# Editing a helical minibinder against a Burkholderiales cupin domain protein

A strand phenylalanine offers both its ring and its backbone to the binder at this site on the target, a cupin domain-containing protein from Burkholderiales. All structures and binding outcomes here are computed, not measured.

Target: MATEKTSTSSSEHRRPKRIQFFHAADAQDLLESGAMHFKPLPPERAELNPVFAQGVKEGSVSRLLFQAENGFSLVYSWFKSGFRLPAHSHDTDCLYYVISGEIRYGTQVLGCGDGFFVPAHTVYGYTPGPQGVEILEFRSVSEFDIELISAPMSAWERAAHMVQSSLERWRSENPPARASSGLG

Starting 63-residue binder: SKLEALQRKLAALKAQSAQAEKEYEEAEKRGDPDEIKRKKKEDWRVNGLYFKAMGDVIEEASR

Computed backbone of the complex, before any changes:
């Protein structure tokens, strides 16, 4: 009698797939969710953490819309005008879709309906357009990191100054108007 | 007070972050790649929570 041994090691440990729904009203703050793992600043730069924490709090909104165990995740982000993270990378492939406003990345200007792909471990950075930007961030993993790259102290000080000079504007800023993507 | 509660949370996360960092450093000395990966992930996860807690205190203190 033949014993059936299937090559199922990868499938034997998978949970049953099912339809899952998510609602915007239930979305957690991304940092509070613990889904994004953030590299500490070096000790000599750690004194700037409070200013950067304020910058993230007031210059952006990021919400975890969907997270499957060992599966995909979806993040909504609103980056306000002039907000810019220092150059960074993630440990996973990232796919970005623009809901409203603009992303400026080198000579590329990406508006509603446009997007870009960033491979894992690729250092990148972009700037929101003058009205800010709303984006979806799609990843095929449920948890991921963000790693800021090394930079001179003067670059960190300029970033801190940008935050401090932007606070009043950000506090009254609304998301960009949502225009037609042209996909229809 | 709400500010005092947030400050206690921040202090707890600061301690947790320091401990996670120490464990990551010790794992690096031991040299097991799987352990290093796990400890790095936890250190960076707790650091993110600590960073969020800083923002929460700053926001509440400015009300």
């Amino acid at each position: 009698m033949a014993t059936e041994k299937t090559s199922t090691s990868s499938s034997e440990h998978r949970r049953p797939k099912r339809i899952q729904f998510f609602h915007a009203a239930d979305a957690q703050d991304l940092l509070e969710s613990g889904a994004m793992h953030f590299k500490p600043l070096p000790p000599e730069r750690a004194e700037l953490n409070p200013v950067f924490a304020q910058g993230v709090k007031e210059g952006s909104v990021s919400r975890l819309l969907f997270q499957a165990e060992n599966g995909f995740s979806l993040v909504y982000s609103w980056f306000k005008s002039g907000f810019r993270l220092p150059a960074h990378s993630h440990d996973t492939d990232c796919l970005y879709y623009v809901i409203s406003g603009e992303i400026r990345y080198g000579t590329q200007v990406l508006g509603c309906g446009d997007g870009f792909f960033v491979p894992a471990h690729t250092v990148y950075g972009y700037t929101p357009g003058p009205q800010g930007v709303e984006i979806l961030e799609f990843r095929s993993v449920s948890e991921f990191d963000i790693e800021l790259i090394s930079a001179p102290m003067s670059a960190w000080e300029r970033a801190a100054h940008m935050v401090q000079s932007s606070l009043e504007r950000w506090r009254s800023e609304n998301p960009p108007a949502r225009a037609s993507s042209g996909l229809g | 007070s709400k500010l005092e509660a947030l400050q206690r949370k921040l202090a707890a996360l600061k301690a947790q972050s320091a401990q996670a960092e120490k464990e990551y450093e010790e794992a690096e000395k031991r040299g097991d790649p799987d352990e290093i990966k796990r400890k790095k992930k936890e250190d960076w996860r707790v650091n993110g929570l600590y960073f969020k807690a800083m923002g929460d205190v700053i926001e509440e203190a400015s009300r």

The binder docks mainly through its second helix. Its W44 lies along target residues H37 to P40, W44 and N47 hydrogen-bond to the backbone of target F38, and F51 sits among target F38, F52, A53 and V56. This design is the initial running best, and edits carry forward only where stated.

## Step 1: W44Y, F51W

With W44Y and F51W, the predicted interface is worse than that of the running best. Binder Y44 reaches only target H37 and E143, losing the backbone bond to F38. The bulkier W51 trades target V56 for L31 and N49, and the binder shifts.

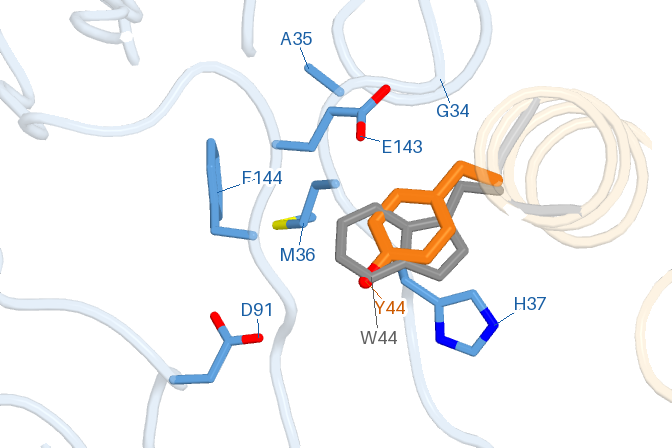
W44Y near target H37 and E143, with the old binder laid onto the new pose (old side chain gray, new orange, target blue). Dashes in these pictures mark polar contacts in a single prediction; the discussion ignores those that don't recur across predictions.

## Step 2: K41R, L49E, F51A

In the presence of K41R, L49E and F51A, modelled binding appears greatly diminished. No reliable pose emerges. Plausibly, alanine vacates the hydrophobic patch around target F38, while binder E49 brings a like charge beside target E32.

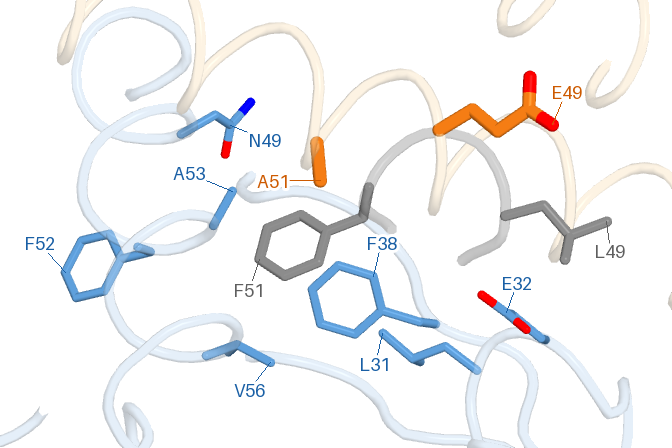
F51A and L49E near target E32, F38 and F52.

## Step 3: W44Y, G48R

Once W44Y and G48R are made, binding is expected to decrease sharply. Binder R48 hydrogen-bonds to the backbone of target L31, which glycine only grazed. However, Y44 lacks the backbone bond to target F38, and salt bridges to target E32 and E143 disappear, perhaps outweighing that gain.

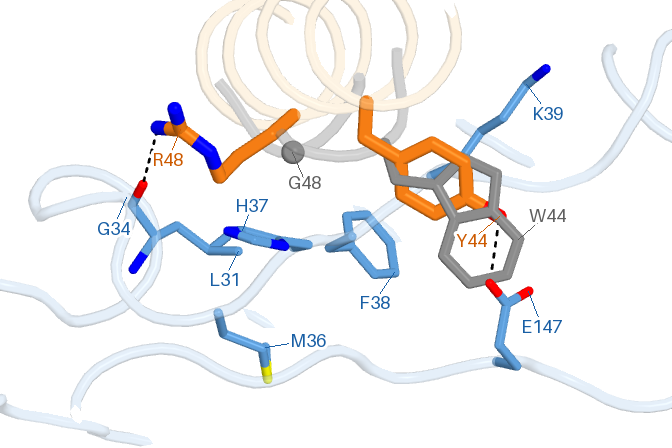
W44Y and G48R near target L31, F38 and E147.

## Step 4: W44E, G55W

Versus the running best, W44E with G55W is predicted to bind far worse. The binder cannot be placed with confidence. Its G55 lies close to target A53 and K57, so tryptophan may not fit, although the simultaneous loss of the W44 ring leaves the cause open.

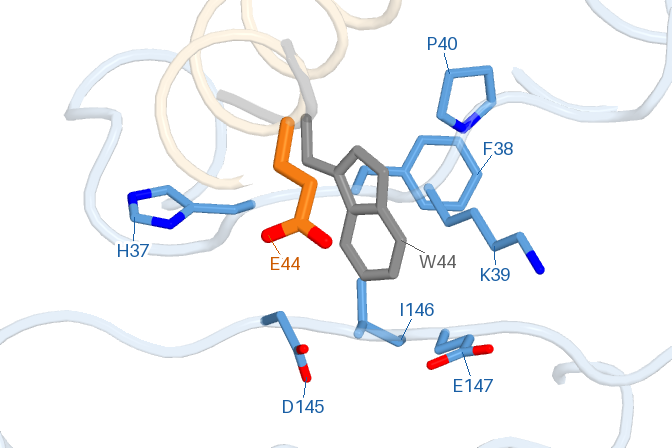
W44E laid onto the earlier pose, near target H37, F38 and K39.

## Step 5: W44K, M54Y, G55T

For W44K, M54Y and G55T, predicted affinity declines steeply. The edits remove the ring lying along target H37 to P40 and add bulk facing target P50 and A53. Without a dependable pose, the new contacts are unknown.

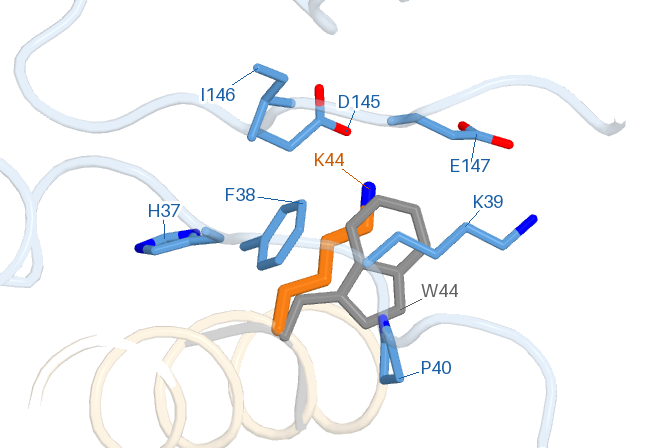
W44K laid onto the earlier pose, near target K39, D145 and E147.

## Step 6: K41E, G48P, F51V

If K41E, G48P and F51V are applied, binding is expected to go down markedly. Docking is uncertain, and each edit is suspect: binder E41 reverses the charge paired with target E143, proline tends to disrupt helices, and valine offers target F38 less surface.

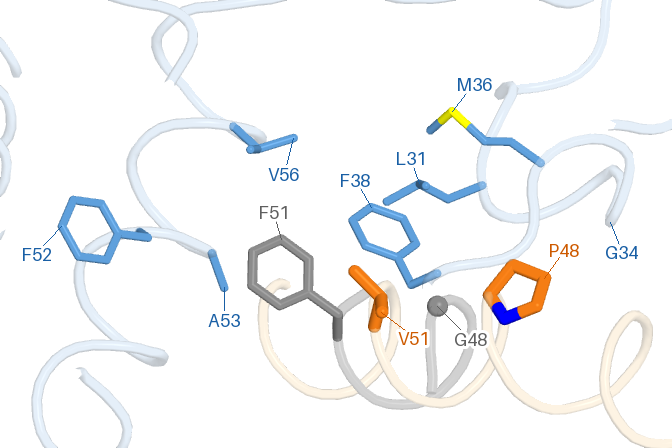
F51V and G48P near target L31, F38 and F52.

## Step 7: F51W, E59N

The computed interface for F51W with E59N is far worse than that of the running best. Binder N59 exchanges a salt bridge with target K57 for hydrogen bonds to E58 and R171. As in step 1, binder W51 loses target V56 and the pose shifts, suggesting that tryptophan is too large here.

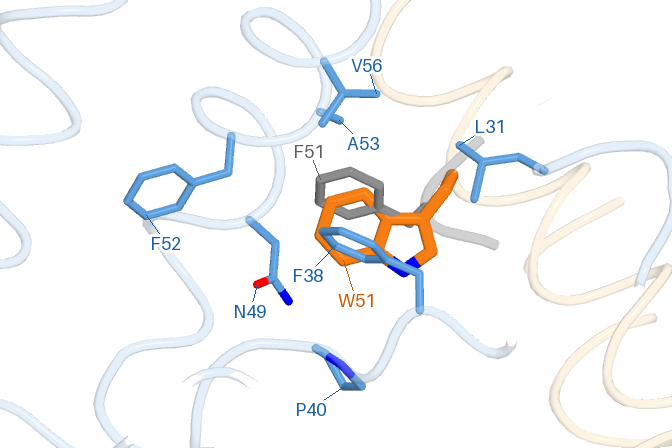
F51W near target F38, N49 and V56.

## Step 8: D43E, F51Y

With D43E and F51Y present, modelled binding appears enhanced. The longer binder E43 rests against target P40, which aspartate hardly reached. Y51 leaves target V56 but keeps F38, F52 and A53 and hydrogen-bonds to N49. Either edit may be responsible, and both carry forward.

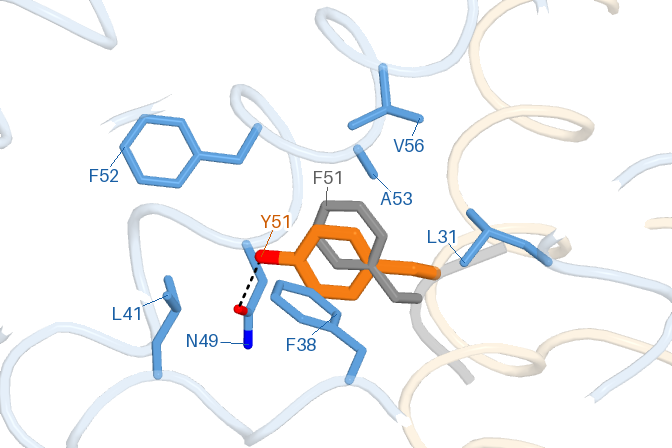
F51Y near target F38, N49 and F52.

## Step 9: Y51F, E59Q

Once Y51F and E59Q are made, binding is expected to increase, and both are kept. Binder F51 gives up the bond to target N49 and regains V56, while Q59 stays against target K57 without a salt bridge. These contacts do not clearly explain the gain. The running best now differs from the start only by D43E and E59Q.

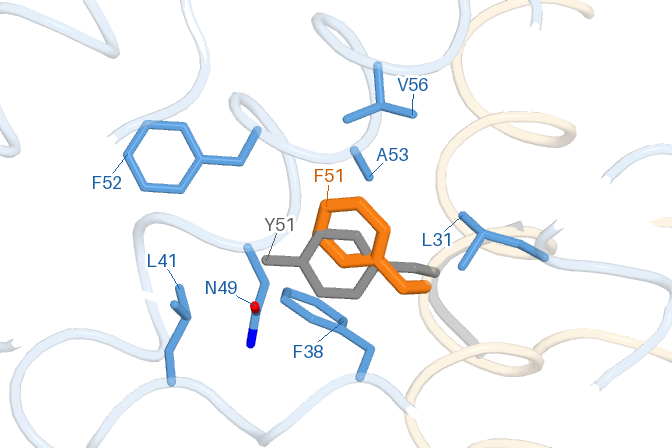
Y51F near target F38, N49 and V56.

## Step 10: R45N, G48D, D56E

Against the running best, R45N, G48D and D56E together are predicted to bind worse. In a different pose, binder D48 hydrogen-bonds to target H37. Positions 45 and 56, formerly engaging target H37 and K57, keep no stable contact.

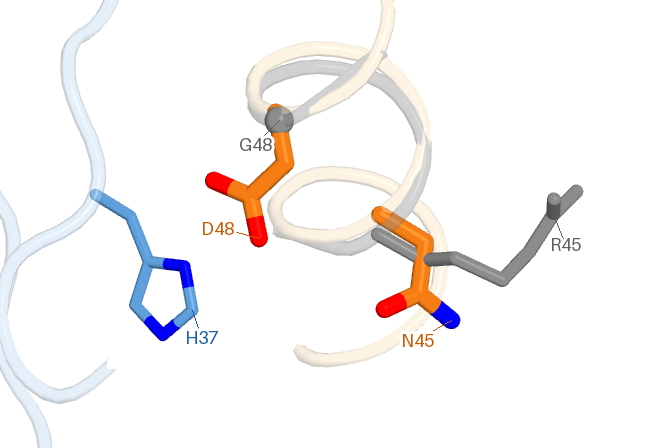
G48D and R45N near target H37, with the old binder laid onto the new pose.

## Step 11: K9M, M54P

For K9M with M54P, predicted affinity falls sharply. No trustworthy pose results. Methionine cannot retain the salt bridge from binder K9 to target E32, and proline probably distorts the helix where it meets target N49, P50 and A53.

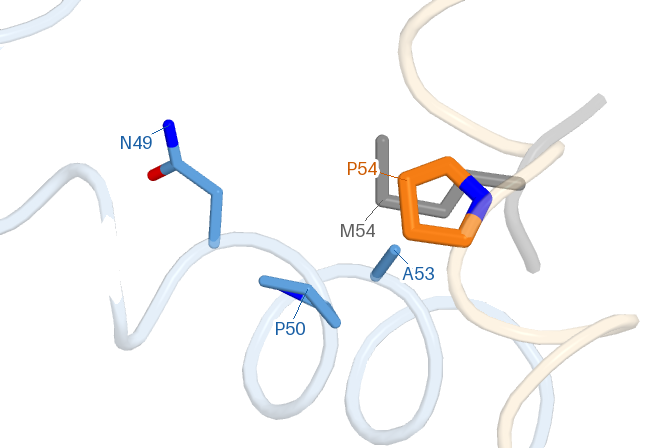
M54P near target N49, P50 and A53.

## Step 12: M54I, D56E

If M54I and D56E are applied, binding is expected to drop steeply. The modelled placement is unreliable. Branched isoleucine may fit target N49, P50 and A53 less well than flexible methionine, but D56E, beside target E32 and K57, could also contribute.

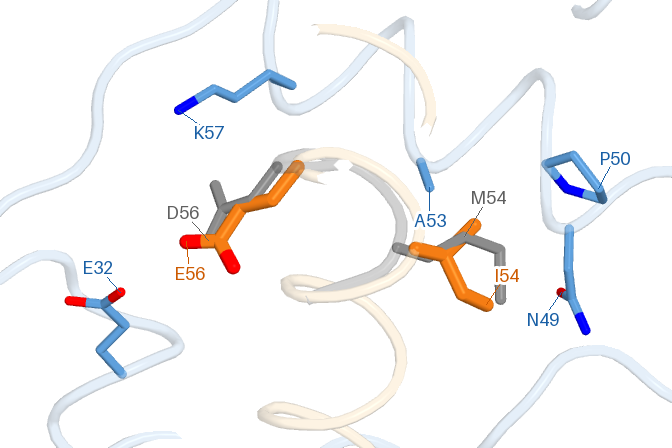
M54I and D56E near target E32, P50 and K57.

## Step 13: G55A, Q59E

With G55A and Q59E, the predicted interface is much poorer than that of the running best. Binder A55 presses on target A53, which glycine only skimmed, and E59 restores the salt bridge to target K57. Even a methyl group may crowd the helices, though its effect cannot be separated from undoing E59Q.

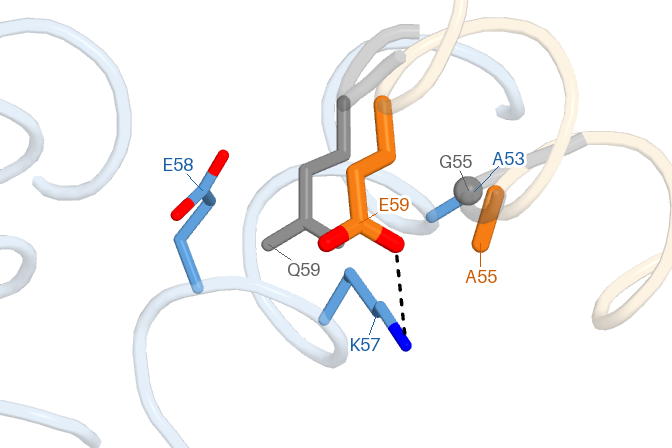
G55A and Q59E near target A53, K57 and E58.

## Step 14: K52H, D56V, I58M

In the presence of K52H, D56V and I58M, modelled binding appears stronger, and all three carry forward. Previously, binder K52 and D56 formed salt bridges with target E32 and K57 respectively, but each also sat near a like charge. Now H52 lies against target D29, L31 and E32, and binder V56 against target K57, so largely neutral packing may suit this mixed-charge surface.

Binder M58 retains target P50 and Q54. Elsewhere, binder F51 gains target L31, Q59 reaches target E58, and S62 hydrogen-bonds to target Q54. No single edit can be credited.

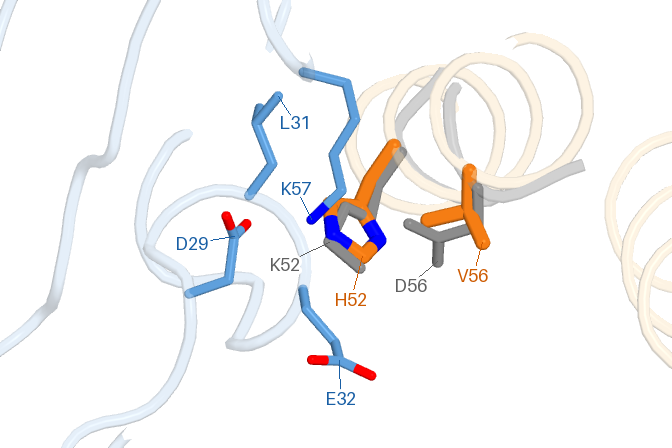
K52H and D56V near target D29, L31, E32 and K57.

## Step 15: W44E, S62W

Once W44E and S62W are made, binding is expected to stay about level, and neither is kept. Binder E44 loses target P40 and D145 but preserves the backbone bond to F38 and forms a salt bridge with K39. Binder N47 loses its own bond to target F38. W62 replaces serine's hydrogen bonds with packing against target E58, L167, E168 and R171. Gains and losses may cancel.

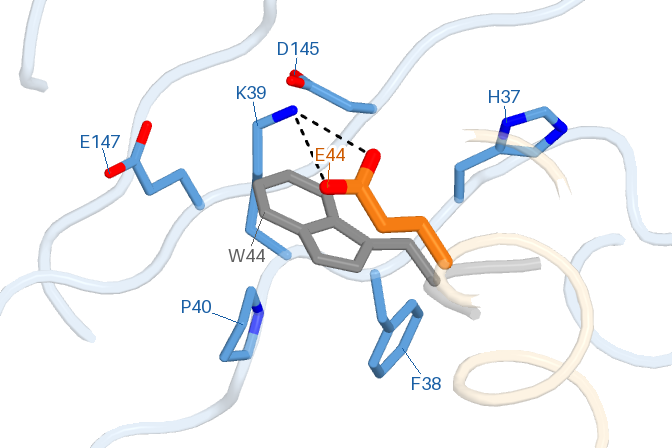
W44E near target H37, F38 and K39.

## Step 16: R45L, G55M

Versus the running best, R45L with G55M is predicted to bind far worse. Binder L45 keeps target H37 and adds G34. M55 pushes against target A53, V56 and K57, while binder M54, V56 and Q59 lose contacts, suggesting that the added bulk pries the helices apart.

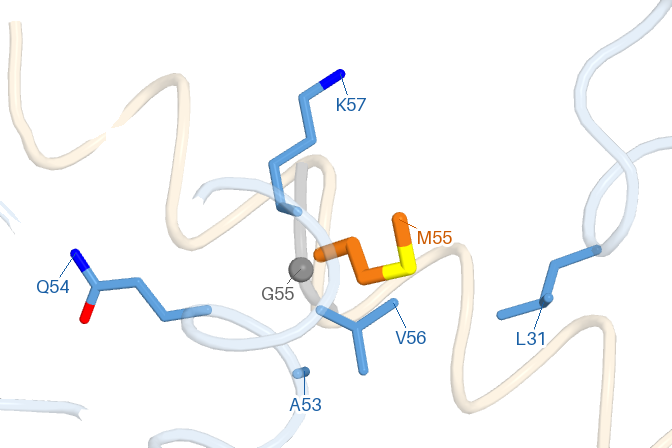
G55M near target A53, V56 and K57.

## Step 17: R45S, N47E

For R45S with N47E, predicted affinity declines greatly. Binder S45 hydrogen-bonds to target H37 in place of arginine's packing. E47 still touches target P40 but loses the bond to the F38 backbone, possibly because glutamate lacks asparagine's donor group.

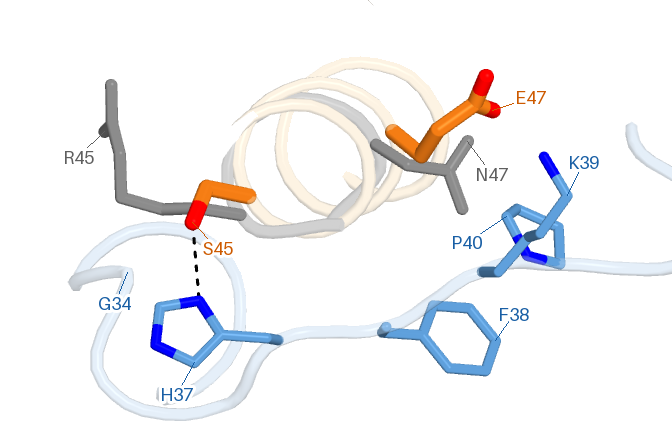
N47E and R45S near target H37, F38 and P40.

## Combined edits: D43E, K52H, D56V, I58M, E59Q

The design from step 14 is the overall best. It has a confidently modelled interface and is predicted to bind far better than the start.

Final binder: SKLEALQRKLAALKAQSAQAEKEYEEAEKRGDPDEIKRKKKEEWRVNGLYFHAMGVVMQEASR

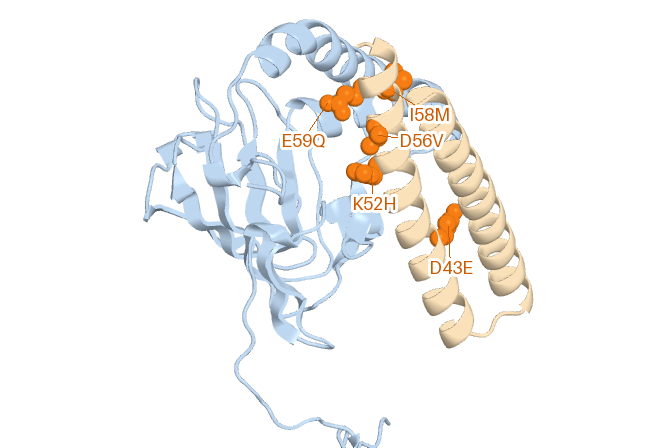
The final complex, with the target pale blue, the binder pale orange and side chains that differ from the start as orange spheres.

## What the predictions favor

Along the target strand, the predictions favor hydrogen bonds to the F38 backbone from the binder's N47 and its main chain at position 44. Tryptophan there packs broadly, but glutamate does about as well alongside S62W. Binder position 51 suits a single aromatic ring, phenylalanine or tyrosine, against target F38, F52 and A53.

Facing the target helix, the favored binder has methionine at 54 and 58 and glycine at 55. Around target E32 and K57, it carries largely neutral H52, V56 and Q59 in place of charged residues.

Because the edits come in groups, the cautions are inferences. The predictions disfavor replacing binder G48 or G55, putting proline in the binding helix, and using a small residue or tryptophan at binder position 51.